# Designing an antibody Fv against DprA-like DNA processing chain A

The target is DprA-like DNA processing chain A: MRRVLITGSRVWKDRSLVWHALGIELQRSPNGLTVVHGACPYGGADDIADRWAWGMRQEGHNVVPEPHRADWESYGKAAGPIRNQLMVDLGADVCLAFPLGVSRGTRHCMAAAEKAGIPVINFGDRS

The starting Fv, numbered sequentially along each chain: VH: EVQLVESGAEVKKPGSSVKVSCKASGDSFRNYAYSWVRQAPGQGLEWMGGINVRFGLLNYAQKFQGRVTITADESTSTAYMELSSLRSEDTAVYYCARSQSDLSSGVDYHALMDVWGQGTTVTVSS VL: QSALTQPASVSGSLGQSVTISCTGSSSKIFPMNLISWYQQHPGKAPNLMIYDNKRPSGVSNRFSGSKSGNTASLTISGLQAEDEADYYCSSLNLLAPLVFGGGTKLTVL

Here is the predicted structure of the unmutated complex.
Amino acid sequence: MRRVLITGSRVWKDRSLVWHALGIELQRSPNGLTVVHGACPYGGADDIADRWAWGMRQEGHNVVPEPHRADWESYGKAAGPIRNQLMVDLGADVCLAFPLGVSRGTRHCMAAAEKAGIPVINFGDRS
Amino acid sequence: EVQLVESGAEVKKPGSSVKVSCKASGDSFRNYAYSWVRQAPGQGLEWMGGINVRFGLLNYAQKFQGRVTITADESTSTAYMELSSLRSEDTAVYYCARSQSDLSSGVDYHALMDVWGQGTTVTVSS
Amino acid sequence: QSALTQPASVSGSLGQSVTISCTGSSSKIFPMNLISWYQQHPGKAPNLMIYDNKRPSGVSNRFSGSKSGNTASLTISGLQAEDEADYYCSSLNLLAPLVFGGGTKLTVL
Repeated sequence: MRRVLITGSRVWKDRSLVWHALGIELQRSPNGLTVVHGACPYGGADDIADRWAWGMRQEGHNVVPEPHRADWESYGKAAGPIRNQLMVDLGADVCLAFPLGVSRGTRHCMAAAEKAGIPVINFGDRS
Repeated sequence: EVQLVESGAEVKKPGSSVKVSCKASGDSFRNYAYSWVRQAPGQGLEWMGGINVRFGLLNYAQKFQGRVTITADESTSTAYMELSSLRSEDTAVYYCARSQSDLSSGVDYHALMDVWGQGTTVTVSS
Repeated sequence: QSALTQPASVSGSLGQSVTISCTGSSSKIFPMNLISWYQQHPGKAPNLMIYDNKRPSGVSNRFSGSKSGNTASLTISGLQAEDEADYYCSSLNLLAPLVFGGGTKLTVL
């Protein structure tokens, strides 16, 4: 199953861009799609991707959400970067990135994915 | 202020093709999505497809798959729609419409067609 | 191929309220779809009135949108003669084709 890593701003709002990008990856994957994301409790790109995955499953597509919640209680400020590195270490075929402005957590995940040899497609930065 | 200026009316024979242009004035053509919507006489609106210019992401309605080609030229700020294998039922007004692609505002690129051209009448008759 | 069902026509008297419905096919995902509403006067291009329950700048607060279950609604309060027009809903779905409803002709009596 193809694994797609989602990273992006917690204030990302353009649902259609996230949906279209995920739809392209699903079309490329005859065996189905795993949607790996950071389960941000505040919404944003993670929430959009998670809801897309659940909606696609309800429509009979082989799409599996794989949320990875940061453990703030155990790691405090380091929880986000640790969770991002864990997701990258589990592996992915592509990283779809939705940064908005500074987006330090998103850019950390993008850099970790690049270092691991995972292709990163950036939908957030203007030229 | 953004305006969309479409090419002029066309009369075509069955079996031919038509290419309608949509020139955007104003800012940042690259940052928007452009849709094509047609309306046959006395009929409803019909979405044909669209393009997110920045990413080159194309989406076509299933009904038009294989007959429609949508493109954009950033150097001239112009979107194009070409419809091939024309038939009499393709007689319609063809609108271009801009959708915002502002990533921070919560705009979905095909759902908010906030600027429309005045339409191009295409008549298909023998 | 998702269908959006609208009544062919509705009518209301000056100063009254009307509601125009837009019903998705039997999709479990309709609550997740983005629903927009367009007004079209004869011979004119459509105008965006509502997107995802929001009004664009310049649209009267007499226009409001809501969505519940498998149905979206456009409500027009304080009907005026210029509200007589065709009204279309549209839906952005998870696989990203945009579809229009069949349209509703509003007659102001």

All structures here are predicted, and every verdict on binding is computed from them rather than measured.

## Trial 1

Q: Do VH F55H and G106N raise, lower or preserve predicted binding?

A: They raise it, and this variant becomes the incumbent. VH Gly106 only grazes target Lys13, whereas Asn106 hydrogen-bonds to the target backbone at Val11 and Lys13 and rests against Lys13 and Leu100. An amide suits exposed backbone because it both donates and accepts hydrogen bonds. VH His55 keeps contact with target Phe123 but loses Leu17. Neither substitution can claim the gain alone.

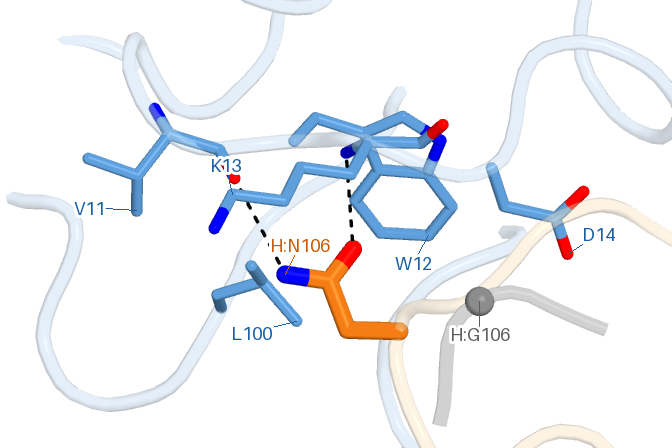
VH G106N near target Val11, Lys13 and Leu100, with the old binder laid onto the new pose (old side chain gray, new orange, target blue). Only one of the repeated predictions is pictured each time, with dashes for its possible hydrogen bonds; the text counts only contacts that most of the models share.

## Trial 2

Q: Is the VH N59G, Y109W variant predicted to bind more tightly than the incumbent?

A: No; modelled binding is weaker. VH Gly59 has no side chain to continue asparagine's hydrogen bond to target His20. The bulkier VH Trp109 meets His20 and hydrogen-bonds to target Ser16, but gives up tyrosine's contacts with target Asp14 and Leu17. Either loss could matter.

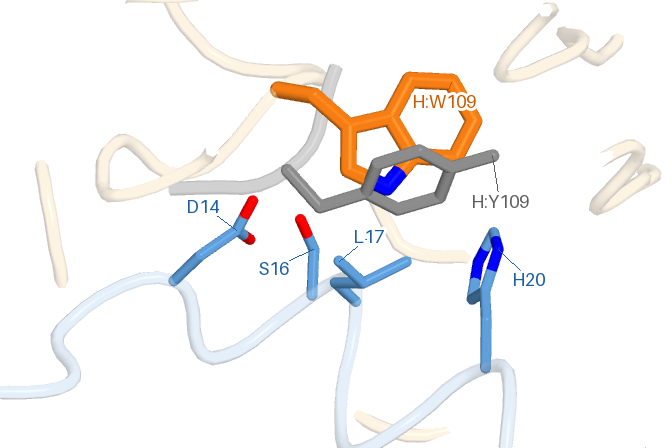
VH Y109W near target Asp14, Ser16, Leu17 and His20.

## Trial 3

Q: With VH R54L and N106G, is predicted binding stronger or weaker?

A: Neither; it is computed to be about equal, and the incumbent stays. VH Leu54 loses arginine's hold on target Arg126, and VH Gly106 surrenders the backbone hydrogen bonds. The contacts do not explain the tie, which cautions against calling Asn106 essential.

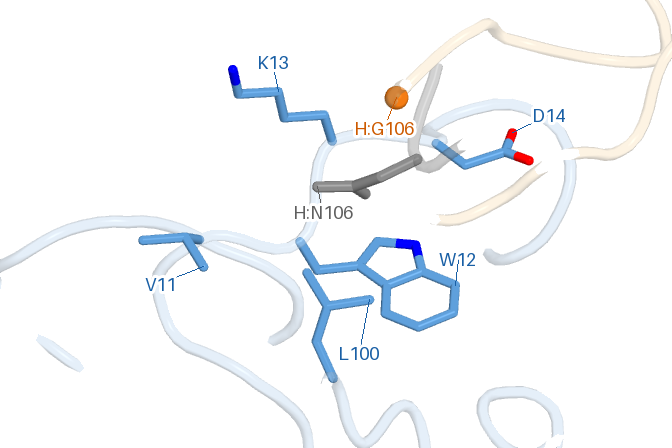
VH N106G near target Val11, Lys13 and Leu100.

## Trial 4

Q: What do VH H55T, L57V and S104E do to predicted binding?

A: They lower it sharply, leaving no reliable complex. In the incumbent, VH His55 lies against target Phe123, VH Leu57 against His20 and Ile24, and VH Ser104 against Arg126. The shorter threonine and valine may fail to reach their partners, though the new charge could also be responsible.

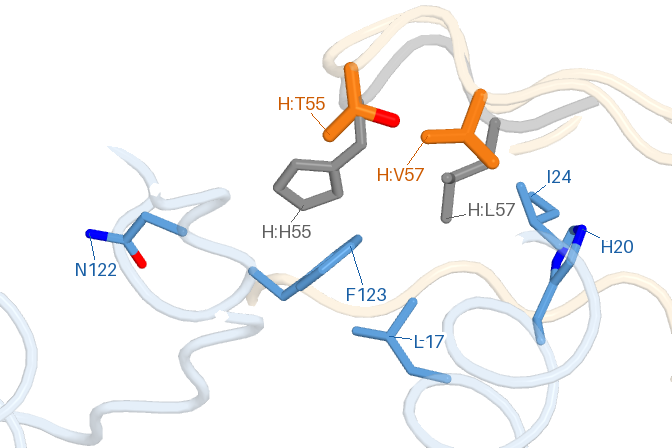
VH L57V and H55T, laid onto the earlier pose, near target His20, Ile24 and Phe123.

## Trial 5

Q: Should we expect tighter binding from VH H55F, S104D and N106Y?

A: No; predicted binding is far weaker, and the Fv cannot be placed with confidence. VH Phe55 is tolerated in the starting design, so suspicion falls on the acid beside target Arg126 or the large ring replacing an amide against the target backbone.

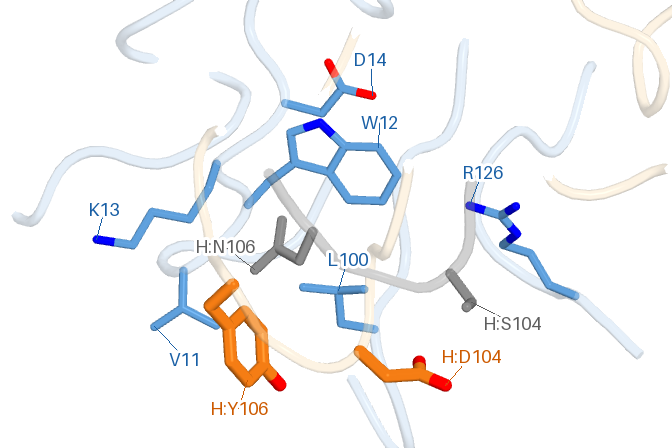
VH N106Y and S104D near target Val11, Lys13, Leu100 and Arg126.

## Trial 6

Q: Which word fits modelled binding with VH N106W and Y109T: stronger or weaker?

A: Much weaker, with no trustworthy pose predicted. Tryptophan may crowd the place where VH Asn106 meets target Val11 and Lys13, while threonine probably cannot cover target Ser16 and Leu17 as VH Tyr109 does.

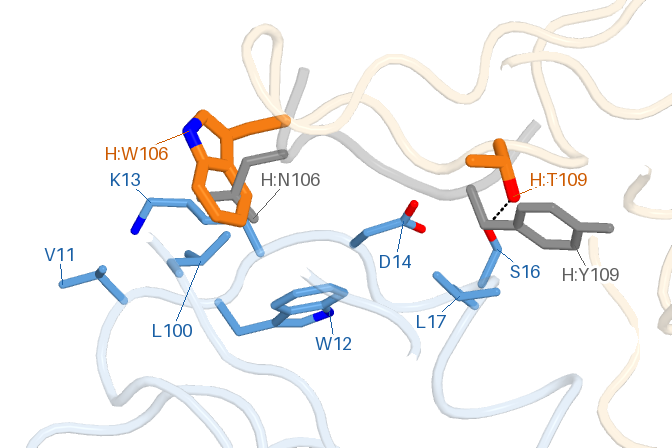
VH N106W and Y109T near target Val11, Lys13, Ser16 and Leu17.

## Trial 7

Q: Do VH L57V and L58I, with VL L95I, raise, lower or preserve predicted binding?

A: They lower it greatly, and no dependable pose emerges. In the incumbent, VH Leu57 covers target His20 and Ile24, VH Leu58 skims His20, and VL Leu95 meets target Met56 and His61. All three replacements remain hydrophobic but branch nearer the backbone, suggesting that shape matters.

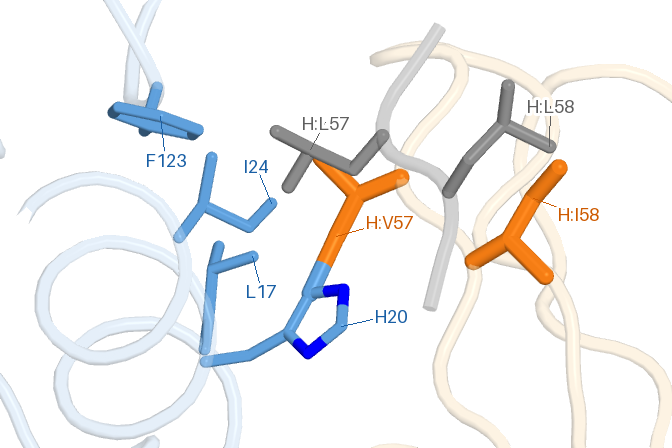
VH L57V and L58I near target His20 and Ile24.

## Trial 8

Q: Does VH V107I, with VL L34G and D52Y, tighten modelled binding?

A: No; predicted binding is weaker. Target Arg15 loses both its salt bridge to VL Asp52 and its packing against VL Leu34. Neutral tyrosine cannot supply the charge, nor glycine the surface, which plausibly explains the decline. VH Ile107, like valine, only brushes target Asp14.

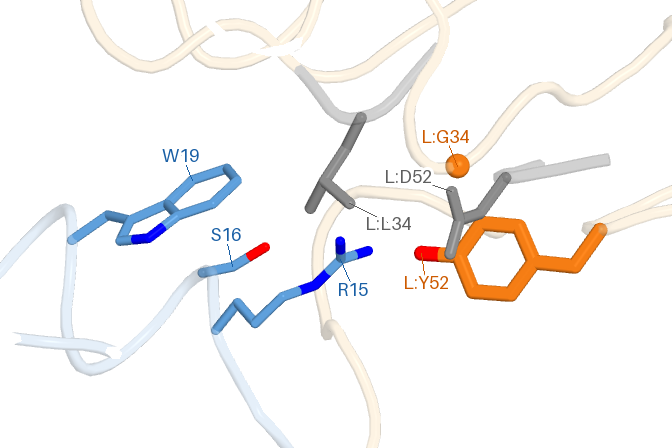
VL L34G and D52Y near target Arg15, Ser16 and Trp19.

## Trial 9

Q: Take VH R54L and S104L with VL I29T: is predicted binding stronger or weaker?

A: Stronger in the prediction, and all three substitutions enter the incumbent. VL Ile29 rests on target Gln58, whereas Thr29 meets target Gly55 and Glu59 and hydrogen-bonds to the latter, a role suited to its hydroxyl. VH Leu104 keeps serine's contact with target Arg126 while offering more nonpolar surface, and VH Leu54 lets go of that arginine. The new hydrogen bond may help, but its effect is not isolated.

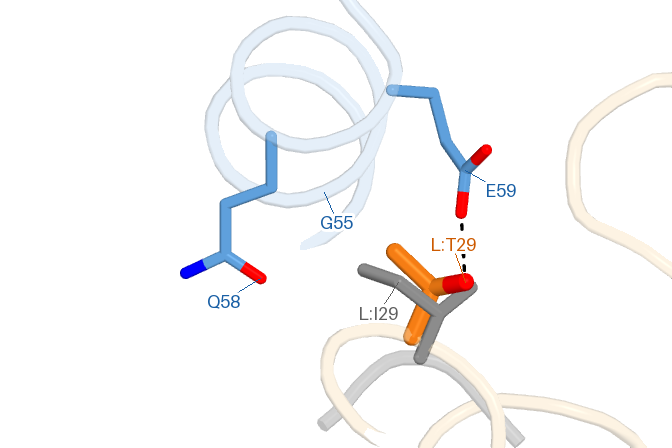
VL I29T near target Gly55, Gln58 and Glu59.

## Trial 10

Q: Does predicted binding rise, fall or hold with VH H110G and VL N33D?

A: It falls steeply, and the modelled complex becomes unreliable. VH His110 scarcely reaches target Ser16, and VL Asn33 only skims target Trp19, so direct contacts do not explain this. These residues may instead support their loops.

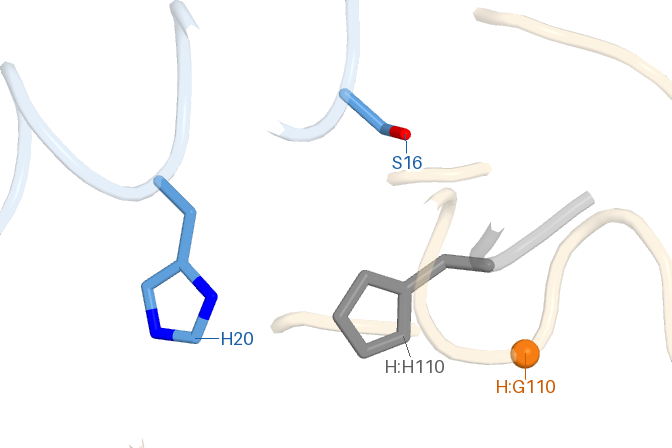
VH H110G, laid onto the earlier pose, near target Ser16 and His20.

## Trial 11

Q: Is the VH H110G, A111Y variant expected to bind more tightly?

A: No; computed binding is far weaker, without a credible pose. VH Ala111 has no lasting target contact to lose. A bulky tyrosine beside a flexible glycine could, however, reshape CDR-H3.

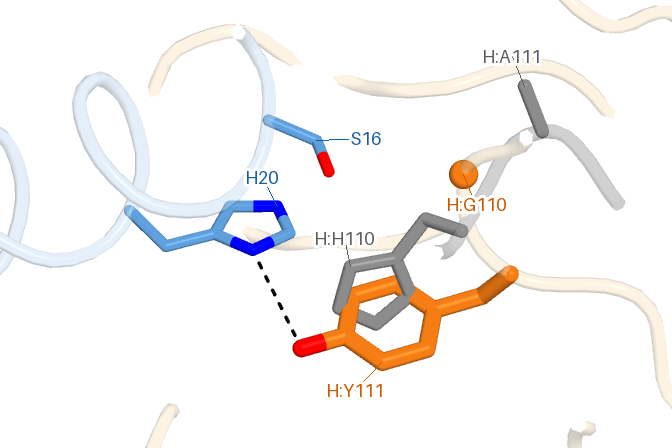
VH H110G and A111Y near target Ser16 and His20.

## Trial 12

Q: Stronger or weaker: what is predicted for VH L58I and H110G with VL N33D?

A: Far weaker binding is predicted, with placement uncertain. VH Leu58 lies at the fringe of target His20, and exchanging it for its isomer does not rescue the pair from trial 10.

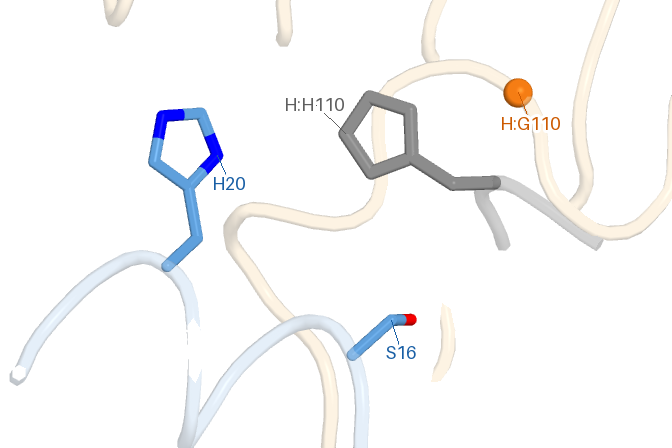
VH H110G, overlaid on the earlier pose, beside target Ser16 and His20.

## Trial 13

Q: Do VH L58I and H110G by themselves raise, lower or preserve predicted binding?

A: They lower it, though a modelled pose survives. Both positions remain marginal contacts, yet VL Leu94 loses target Met56 and VL Ala96 loses target His20, suggesting a shift across the interface. Trial 12 differs only by VL N33D, so that substitution appears to deepen the loss in this background.

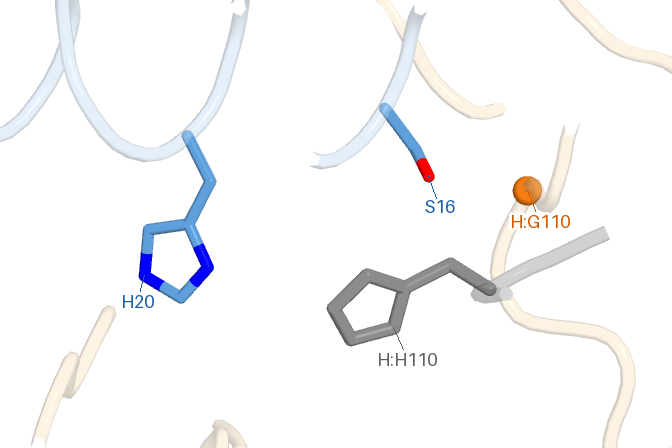
VH H110G near target Ser16 and His20.

## Trial 14

Q: Do VH L103R and L104E give tighter predicted binding than the incumbent?

A: No; it is computed to be much weaker. VH Glu104 loses leucine's packing on target Arg126 and forms no salt bridge in return. VH position 103 trades a glancing contact with target Asp14 for one with Arg126, now a like charge. A nearby opposite charge evidently does not guarantee pairing.

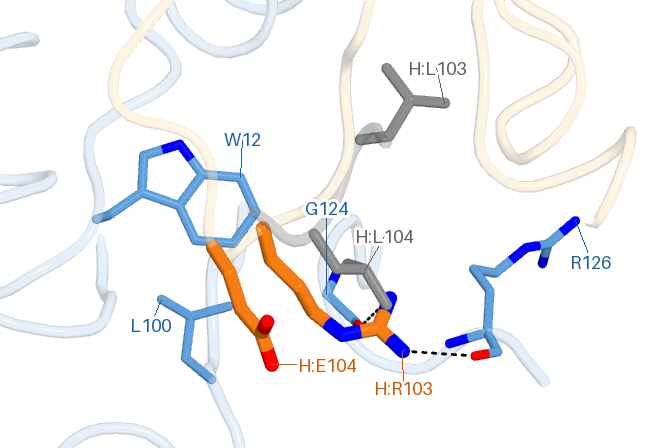
VH L104E and L103R near target Trp12, Leu100 and Arg126, with the old binder laid onto the new pose.

## Trial 15

Q: How do VH H110G and A111Y, with VL N33D, affect predicted binding?

A: They lower it severely, with no convincing pose. None of the original residues makes much target contact, so disturbed loop structure is again a possible, unproven cause.

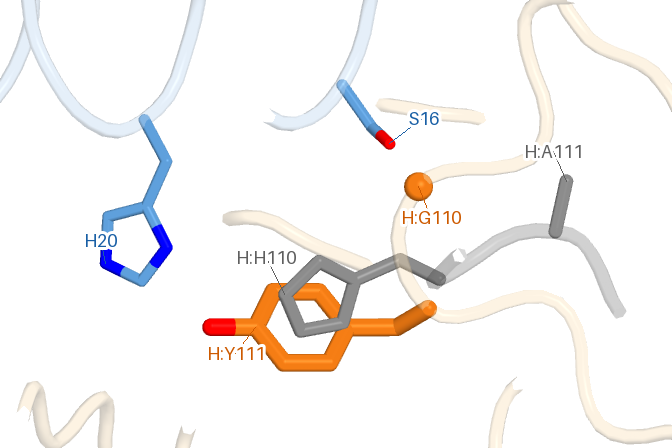
VH H110G and A111Y, laid onto the earlier pose, near target Ser16 and His20.

## Trial 16

Q: Would VL T29I, N33T and N93H be expected to tighten binding?

A: No; predicted binding is far weaker, and the pose is unresolved. Isoleucine lacks the hydroxyl that VL Thr29 offers target Glu59, but earlier incumbents tolerate it. That points tentatively to replacing VL Asn33 or Asn93, both at the edge of target Trp19.

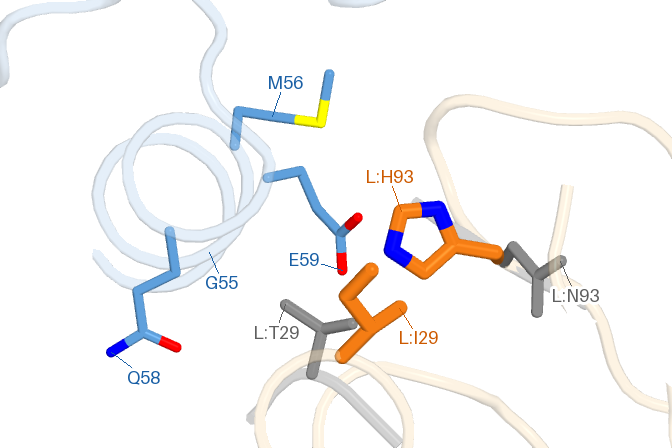
VL T29I and N93H, laid onto the earlier pose, near target Gly55, Met56 and Glu59.

## Trial 17

Q: With VH N106R and VL T29R, is modelled binding stronger or weaker?

A: Far weaker, with no reliable complex predicted. VH Asn106 and VL Thr29 are compact hydrogen-bonding partners for the target's backbone and Glu59, respectively. Arginine may be too long for one or both sites, despite its charge complementing Glu59.

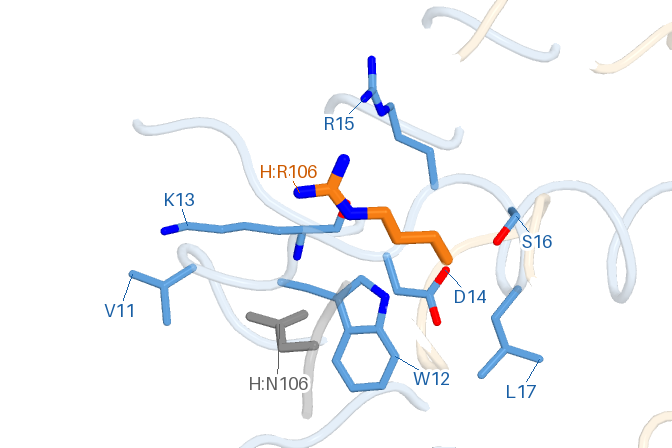
VH N106R, laid onto the earlier pose, near target Val11, Trp12 and Lys13.

## What this target wants

The best design comes from trial 9. It carries VH R54L, F55H, S104L and G106N with VL I29T, and is predicted to bind far better than the start, with moderate confidence in its interface.

Its sequence: VH: EVQLVESGAEVKKPGSSVKVSCKASGDSFRNYAYSWVRQAPGQGLEWMGGINVLHGLLNYAQKFQGRVTITADESTSTAYMELSSLRSEDTAVYYCARSQSDLLSNVDYHALMDVWGQGTTVTVSS VL: QSALTQPASVSGSLGQSVTISCTGSSSKTFPMNLISWYQQHPGKAPNLMIYDNKRPSGVSNRFSGSKSGNTASLTISGLQAEDEADYYCSSLNLLAPLVFGGGTKLTVL

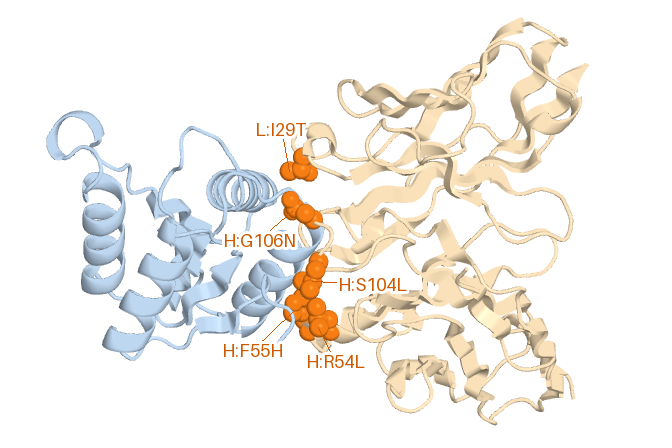
The final complex, with the target pale blue, the binder pale orange and side chains that differ from the start as orange spheres.

The predictions favor broad packing on the target's helices. VL Leu94 covers target Trp19, Trp52, Gly55 and Met56, VL Leu95 also meets Met56, and VH Leu57 covers target His20 and Ile24. A ring at VH 55 lies against target Leu17 and Phe123, while two acids, VH Asp108 and VL Asp52, pair with target Arg15.

They also favor compact polar side chains at VL 29, facing target Glu59, and VH 59, facing target His20, along with leucine at VH 104. Asparagine at VH 106 suits the target backbone, although glycine ties with it when accompanied by VH R54L.

The predictions disfavor acids at VH 104, large residues at VH 106, valine at VH 57, stripping target Arg15 of its partners, and replacing VH Tyr109, VH His110 or VL Asn33, even where direct contact is slight. Because every trial combines substitutions, these preferences for single positions remain inferences.